The target is BetI, a transcriptional regulator from Actinomycetes.

Target sequence: MPRINAATVGEHRAAQRRALLNAAREVLAEGTADIPSFGEIARRAGLARSSVYQYFNSRQDLLDALVEDSFPRWSQKLAEAMAEADGPAGRILAYVDANLILAADGEHAIAASLSQIAPGPKFDEKSRALHGDLVTPLLHTLQELGARDPAVTAELINAIVHTGVRQIERGTDPDQVRRSAGALVAPYAHDPS

Starting minibinder, 94 residues: SALARRLRELLETAELSDESDIQRATDRFFALLEANKDEAKKVFSDGDDDGGESAQSYALRVLRKKRPPGVSPSFVFFWFFFSMPFSLLEALSR

The two are predicted to dock like this:
């Protein structure tokens, strides 16, 4: 029988904890208003319900972990998309497009579910951090682009994103929404004067 | 604080029958905070000495509780975030 050392045990436990978080995220992505039950997340992760308590001491502990996991993931995906873009015009377009891709992938639904079921200081802290992580790079890029009023322009761009997210959630084809939003923003991004 | 009580009253008395109502309520909520930036971070983010749930937590809880069936949770959450004026966001980030 092969011997399992402490590092291998630690890796196995981290993988199981990740699997439980991913299962909970799947439940949240479906848009439910209810806290994911330990039974349901265990079932989706292929674990016994009692095993969940080895990783999360309470429902609140699970909710805190979901909040800590989900908002930085969103920020990182946005930052990666903008970093790959060519110049400030490309970064503005990447900002719009990445937010719509995240909506299509269910990340907005997860955040919205957490706002319903996990309100409190941790959620408030992480959601404010996310908002800053979205807005600050947008403002910086608009300033670099030479926008006359970067703050107003950023608010208008965010209104396009918000409306696009609504359309995707109402069932409009995400590819159509992405093309339409890009078409509205691209002329400005390439000629902001 | 008086600001916290005004924000609570605004949301408690708001009619929340559709998306337009939610948009108006959140716009008024953030306008009141923006008019009172000196207190905004404490009241919105931290809660106050009135035994306080932060105004952010309170607002999301009330909007969740009073959400009409035809309005998605995603609309409520993202309108709340995208409605915040940038001048207020800057004040809150300090």
């Amino acid at each position: 029988m092969p011997r399992i050392n402490a590092a291998t045990v630690g890796e196995h436990r981290a993988a199981q904890r990740r699997a439980l978080l991913n299962a909970a995220r799947e439940v949240l992505a479906e848009g439910t208003a209810d806290i994911p039950s330990f039974g349901e997340i265990a079932r989706r992760a292929g674990l016994a319900r009692s095993s969940v308590y080895q990783y999360f001491n309470s429902r609140q502990d699970l909710l805190d972990a979901l909040v800590e996991d989900s908002f930085p993931r969103w920020s990182q995906k946005l930052a990666e998309a903008m970093a790959e873009a060519d110049g400030p015009a490309g970064r503005i377009l990447a900002y719009v497009d990445a937010n719509l891709i995240l909506a299509a992938d269910g990340e907005h639904a997860i955040a919205a579910s957490l706002s319903q079921i996990a309100p409190g200081p941790k959620f408030d802290e992480k959601s404010r951090a996310l908002h800053g992580d979205l807005v600050t790079p947008l403002l910086h890029t608009l300033q670099e682009l030479g926008a006359r009023d970067p703050a107003v322009t950023a608010e208008l761009i965010n209104a396009i994103v918000h409306t696009g997210v609504r359309q995707i959630e109402r069932g409009t084809d995400p590819d159509q929404v992405r093309r339409s939003a890009g078409a509205l923003v691209a002329p400005y991004a390439h000629d902001p004067s | 604080s008086a600001l916290a009580r005004r924000l609570r009253e605004l949301l408690e008395t708001a009619e929340l029958s559709d998306e337009s109502d939610i948009q108006r309520a959140t716009d008024r909520f953030f306008a009141l905070l923006e008019a009172n930036k000196d207190e905004a971070k404490k009241v919105f983010s931290d809660g106050d000495d009135d035994g306080g749930e932060s105004a952010q937590s309170y607002a999301l809880r009330v909007l969740r509780k009073k959400r009409p069936p035809g309005v998605s949770p995603s609309f409520v959450f993202f309108w709340f975030f995208f409605s915040m004026p940038f001048s207020l966001l800057e004040a809150l980030s300090r």

The site is almost entirely helical. It combines hydrophobic target residues, including F71, W74, A111, A112 and F123, with polar ones such as S115, D124, R128, H131 and E169. All structures and binding changes here come from computation, and none has been checked by experiment. Each mutant is built on the template, meaning the best design so far.

## Mutant 1: S45G

Binder S45, in helix 3, rests against target R128. What happens when its side chain goes?

Prediction: Binding is expected to stay about the same, and the template is kept. Glycine hardly reaches R128, so the serine's contact seems to be worth little.

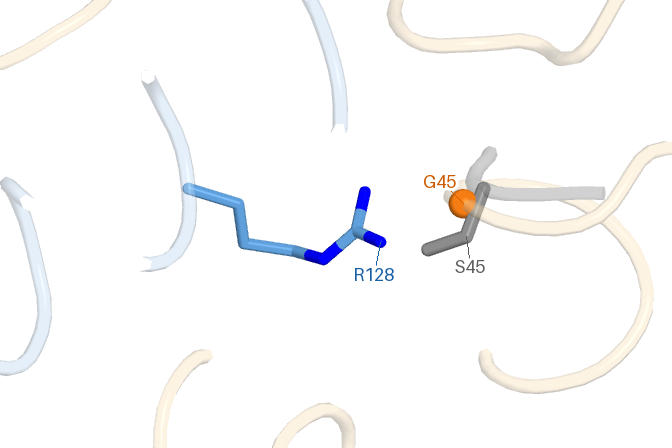
S45G beside target R128, with the old side chain gray, the new one orange and target residues blue. In every panel, a dashed line is a polar contact in that particular model; a bond that most other predictions lack is treated as absent in the text.

## Mutant 2: Q56L+F86A

Binder Q56, in helix 4, touches target D124 and hydrogen-bonds to S127 and R128. Binder F86, in helix 6, covers target V135, L139, A151 and A154. How do leucine and alanine compare?

Prediction: Predicted binding hardly moves. L56 only grazes its neighbors, and A86 keeps just target A151. The contacts do not explain why these losses are tolerated.

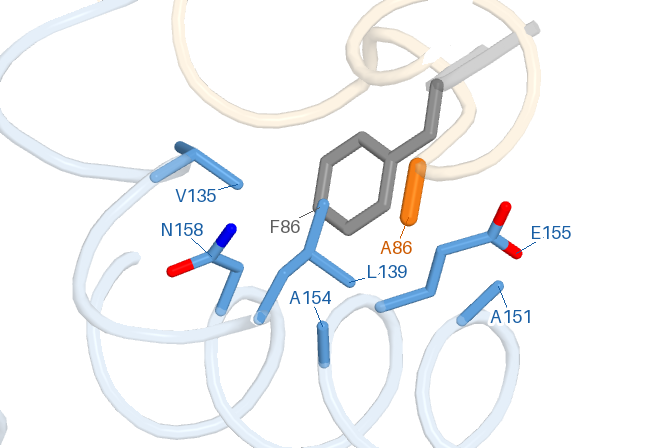
F86A with target V135, L139, A151 and A154.

## Mutant 3: S45V+F78H

Binder S45 meets target R128, while binder F78, in helix 5, lies against target W74 and H108. What do valine and histidine do here?

Prediction: The pair is predicted to stabilize the complex and enters the template. V45 still meets target R128, and H78 gives up target W74 but hydrogen-bonds to H108 and touches H162. Either mutation could be responsible.

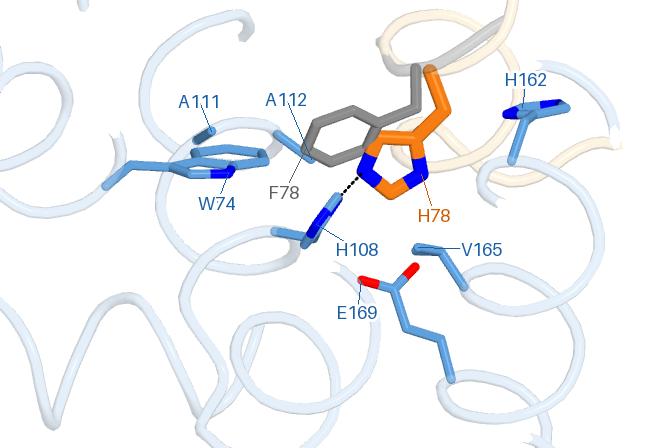
F78H among target W74, H108 and H162.

## Mutant 4: F81W+P85H

Binder F81, in helix 5, nestles against target L130, H131 and L134, with a backbone hydrogen bond to H131. Binder P85, in a loop, grazes target E155. What follows from enlarging both?

Prediction: This mutant is predicted to bind far worse, and no reliable bound structure emerges. Tryptophan may crowd the site, or the loop may need proline's rigidity.

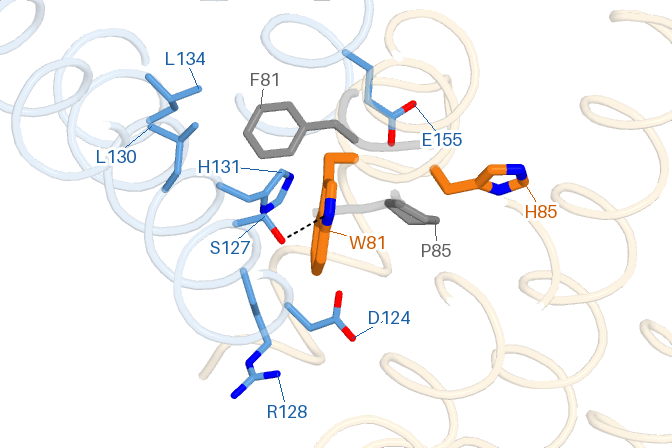
F81W+P85H with target L130, H131, L134 and E155.

## Mutant 5: H78F

Binder H78 hydrogen-bonds to target H108 and touches H162. Does restoring phenylalanine matter, with V45 retained?

Prediction: Little change in affinity is expected, so H78 stays. F78 lies against target W74, H108 and A111. Since either ring serves, valine probably supplies the gain in mutant 3.

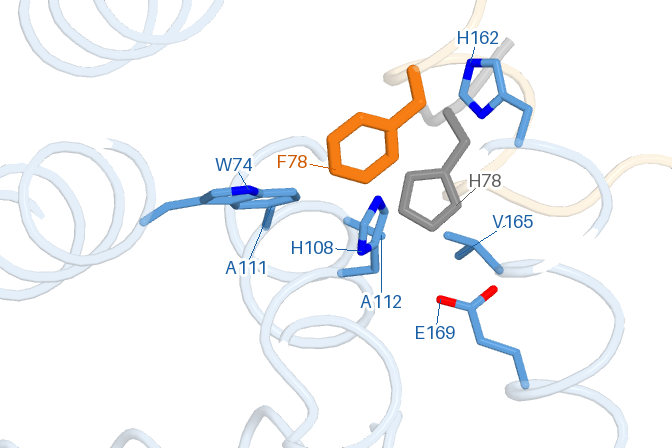
H78F among target W74, H108 and A111.

## Mutant 6: R64H

Binder R64, in helix 4, leans on target Q116. What if a compact ring replaces this long, charged chain?

Prediction: Predicted binding is far stronger, and H64 joins the template. It keeps target Q116 and hydrogen-bonds to S115, so histidine seems to suit this uncharged polar patch. Binder R67 also gains a hydrogen bond to target Q116, and binder F82 reaches target W74 and L134.

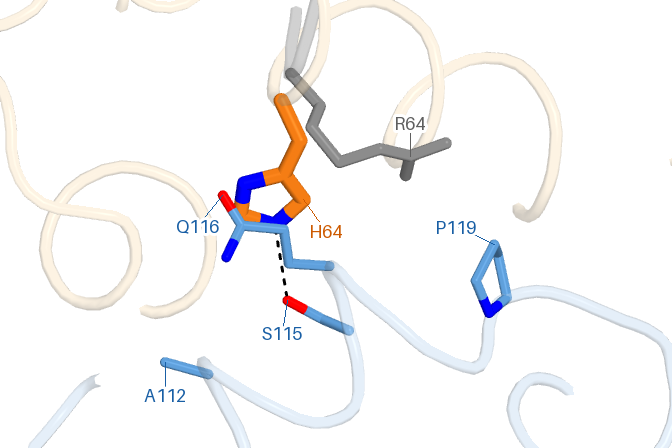
R64H beside target S115 and Q116.

## Mutant 7: F82L+L89E

Binder F82, in helix 5, contacts target W74, H108, L134, N158 and V161. Binder L89, in helix 6, meets target H131 and V135. What comes of shrinking one and charging the other?

Prediction: Modelled affinity is about level, leaving the template unchanged. L82 touches target N158 and H162, while E89 hydrogen-bonds to target H131, perhaps offsetting lost packing.

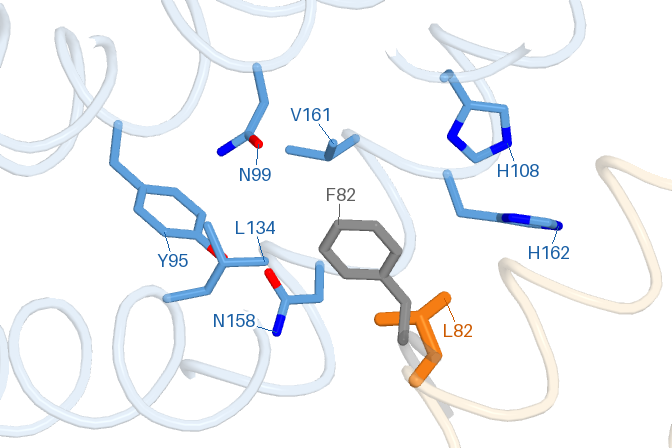
F82L with target H108, L134, N158 and H162.

## Mutant 8: M84I

Binder M84 sits in a loop against target H131. Does a branched side chain make a difference?

Prediction: The mutant is predicted to bind about as well. Isoleucine also meets H131, suggesting that either nonpolar shape will do.

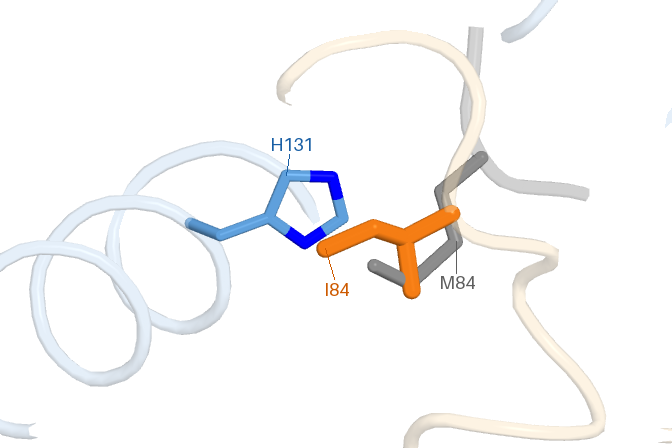
M84I beside target H131.

## Mutant 9: Q56R

Binder Q56 hydrogen-bonds to target S127 and R128 and lies against acidic D124. How does a positive charge fare?

Prediction: It is expected to reduce affinity. R56 forms a salt bridge with target D124 but loses R128, and binder S57 loses its hydrogen bond to target D124. One ion pair apparently cannot replace that network.

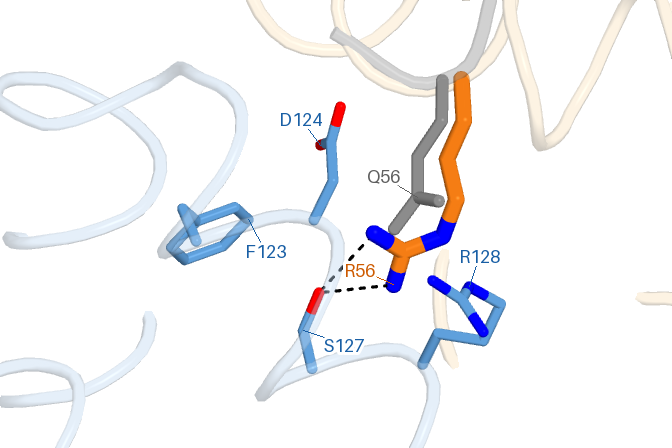
Q56R with target D124, S127 and R128.

## Mutant 10: Q56P

Binder Q56 again starts out engaging target D124, S127 and R128. What does proline do in its place?

Prediction: Proline is predicted to destabilize the complex. It loses the hydrogen bonds and scarcely reaches D124. Because leucine loses those bonds too in mutant 2 without evident cost, distortion of helix 4 is the likelier cause.

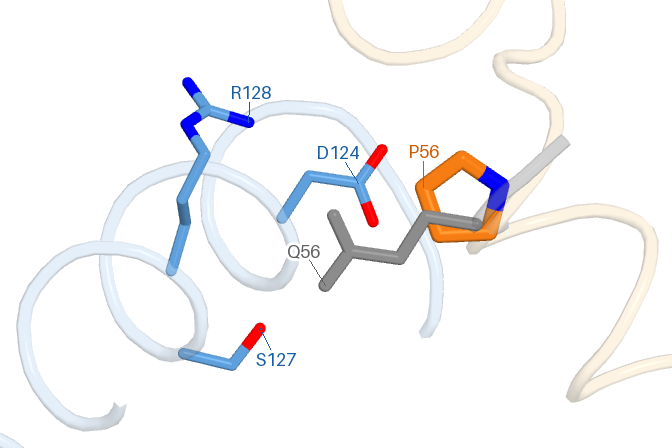
Q56P with target D124, S127 and R128.

## Mutant 11: H78F+W79S

Binder H78 now hydrogen-bonds to target H108 and H162 and touches V165. Its helix neighbor W79 also presses on target H162. What happens with phenylalanine and serine?

Prediction: Together they are expected to enhance affinity, and both are carried forward. F78 contacts target W74, H108 and H162, while S79 only brushes H162. H78F alone is neutral on an earlier template, which hints that removing tryptophan's bulk helps, though W79S is never tested alone.

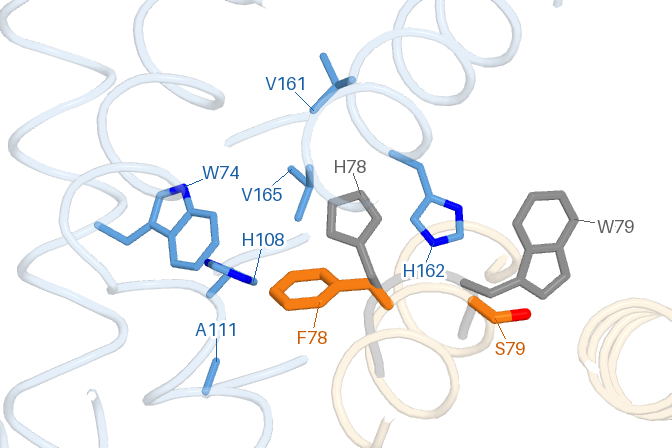
H78F+W79S with target W74, H108 and H162.

## Mutant 12: V45E+F77W

Binder V45 rests on target R128. Binder F77, in helix 5, sits among target F71, A111, A112, S115 and F123. What results from an acid at one and a larger ring at the other?

Prediction: Predicted binding is weaker, although E45 forms a salt bridge with target R128 and W77 adds target S127. Hydrogen bonds to target D124 and E169 are lost elsewhere, so the pair may shift how the binder sits.

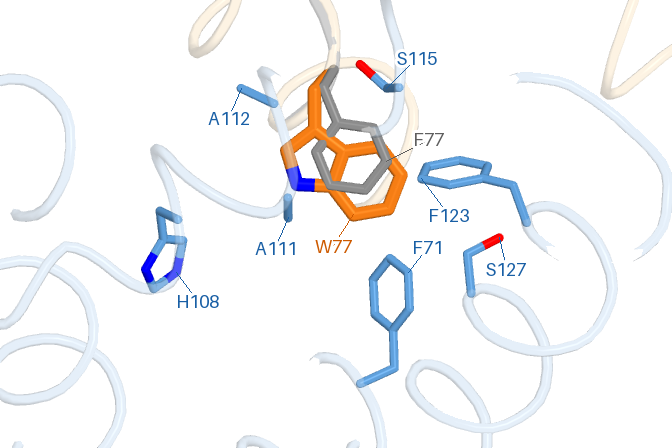
F77W among target F71, A112, F123 and S127.

## Mutant 13: V45G+S72P

Binder V45 contacts target R128, and binder S72, in a loop, hydrogen-bonds to target E169. How does the complex respond to glycine and proline?

Prediction: This pair is predicted to bind worse. G45 nearly loses R128, and P72 touches E169 without a hydrogen bond. Either loss could account for the result.

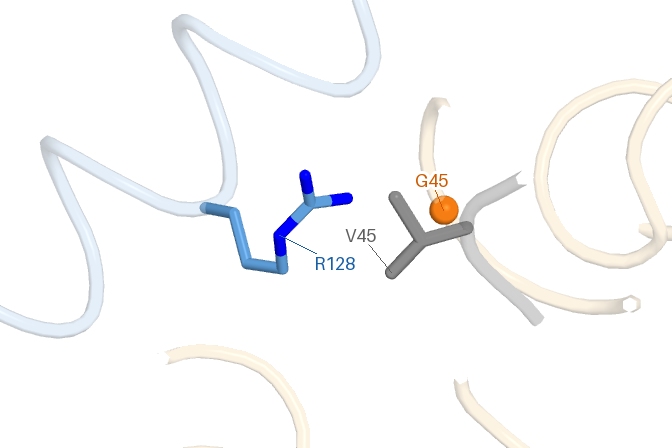
V45G beside target R128.

## Mutant 14: F77W+F82H

Binder F77 occupies the patch around target F71 and F123, while binder F82 meets target N158 and H162. What if both rings change?

Prediction: Affinity is expected to fall. W77 trades target F71 for W74, which binder F78 loses, and H82 makes little contact. Tryptophan may displace its neighbor, but its effect is not isolated.

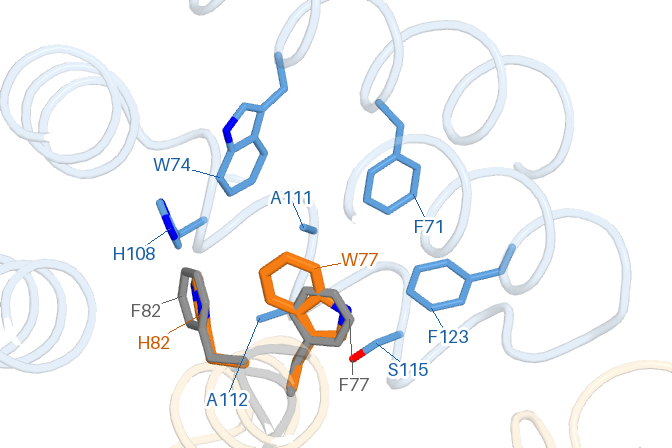
F77W+F82H with target F71, W74 and F123.

## Mutant 15: F82S+L89N

Binder F82 lies against target N158 and H162, and binder L89 against target H131. How do two small polar residues compare?

Prediction: Computed binding is essentially unchanged. S82 has no lasting contact, and N89 hydrogen-bonds to target H131. As in mutant 7, that bond may compensate, or position 82 may contribute little.

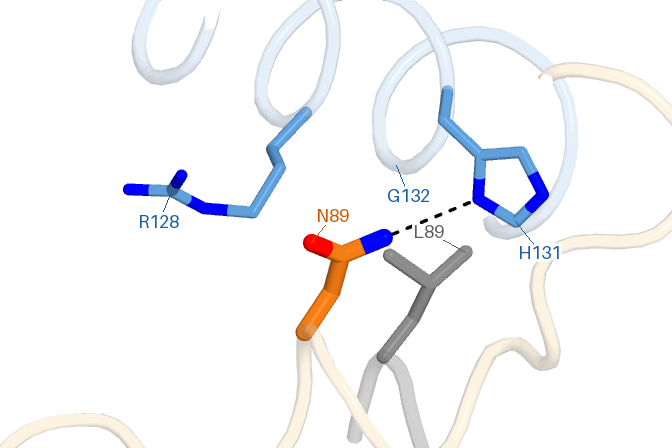
L89N near target R128, H131 and G132.

## Mutant 16: F77V+L92F

Binder F77 spans target F71, A111, A112, S115 and F123, whereas binder L92, in helix 6, skims target R128. What comes of removing one ring and adding another?

Prediction: The exchange is predicted to destabilize the complex. V77 keeps only target A112 and S115, and F92 finds no consistent partner. Valine is probably too short to cover the patch.

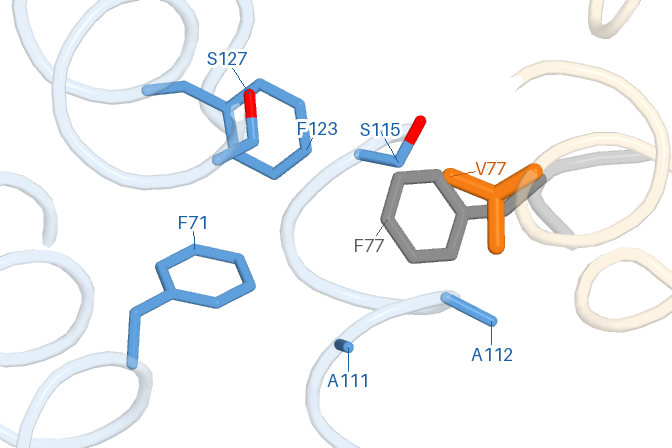
F77V among target F71, A112, S115 and F123.

## Mutant 17: V45E+F77S

Binder V45 touches target R128, and binder F77 covers the patch around target A112. What if both turn polar?

Prediction: Predicted binding is far weaker, despite a salt bridge from E45 to target R128 and hydrogen bonds from S77 to target S115 and the A112 backbone. Mutant 12 shares V45E and suffers less, which points to the missing aromatic ring.

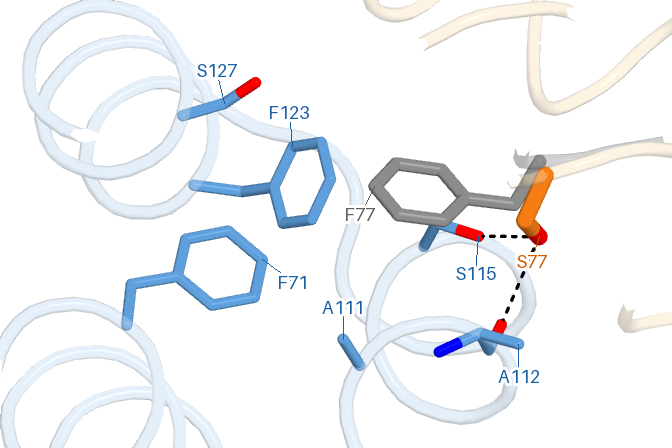
F77S among target F71, A112, S115 and F123.

## What the target wants

The best design is mutant 11, which carries S45V+R64H+W79S relative to the start and is predicted to bind far better than it.

Final sequence: SALARRLRELLETAELSDESDIQRATDRFFALLEANKDEAKKVFVDGDDDGGESAQSYALRVLHKKRPPGVSPSFVFFSFFFSMPFSLLEALSR

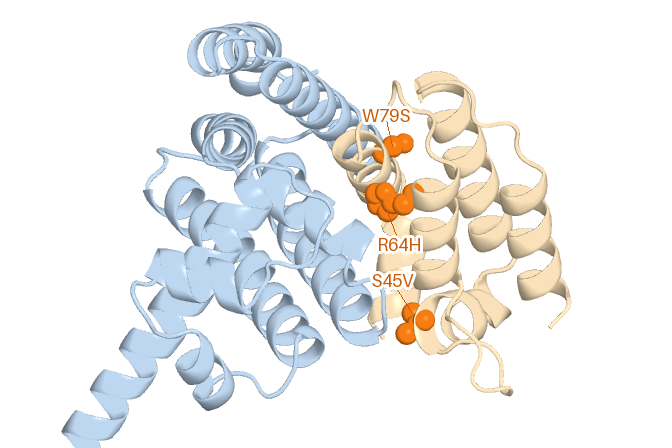
The final complex, with the target pale blue, the binder pale orange and the side chains of S45V+R64H+W79S as orange spheres.

The predictions favor phenylalanines along binder helix 5: F77 against target F71 and F123, F78 against target W74 and H108, and F81 against target L130, H131 and L134. Histidine also serves at 78, but every mutant altering 77 or 81 fares worse, though each carries a second mutation.

Around this core, they most clearly favor histidine at binder position 64, beside target S115. They also lean toward valine at 45, glutamine at 56, a hydrogen-bonding serine at 72 and a small residue at 79. Binder positions 82, 84, 86 and 89 appear more forgiving. The predictions argue against arginine or proline at 56, against resizing F77, and against adding a salt bridge at the expense of existing hydrogen bonds or aromatic packing.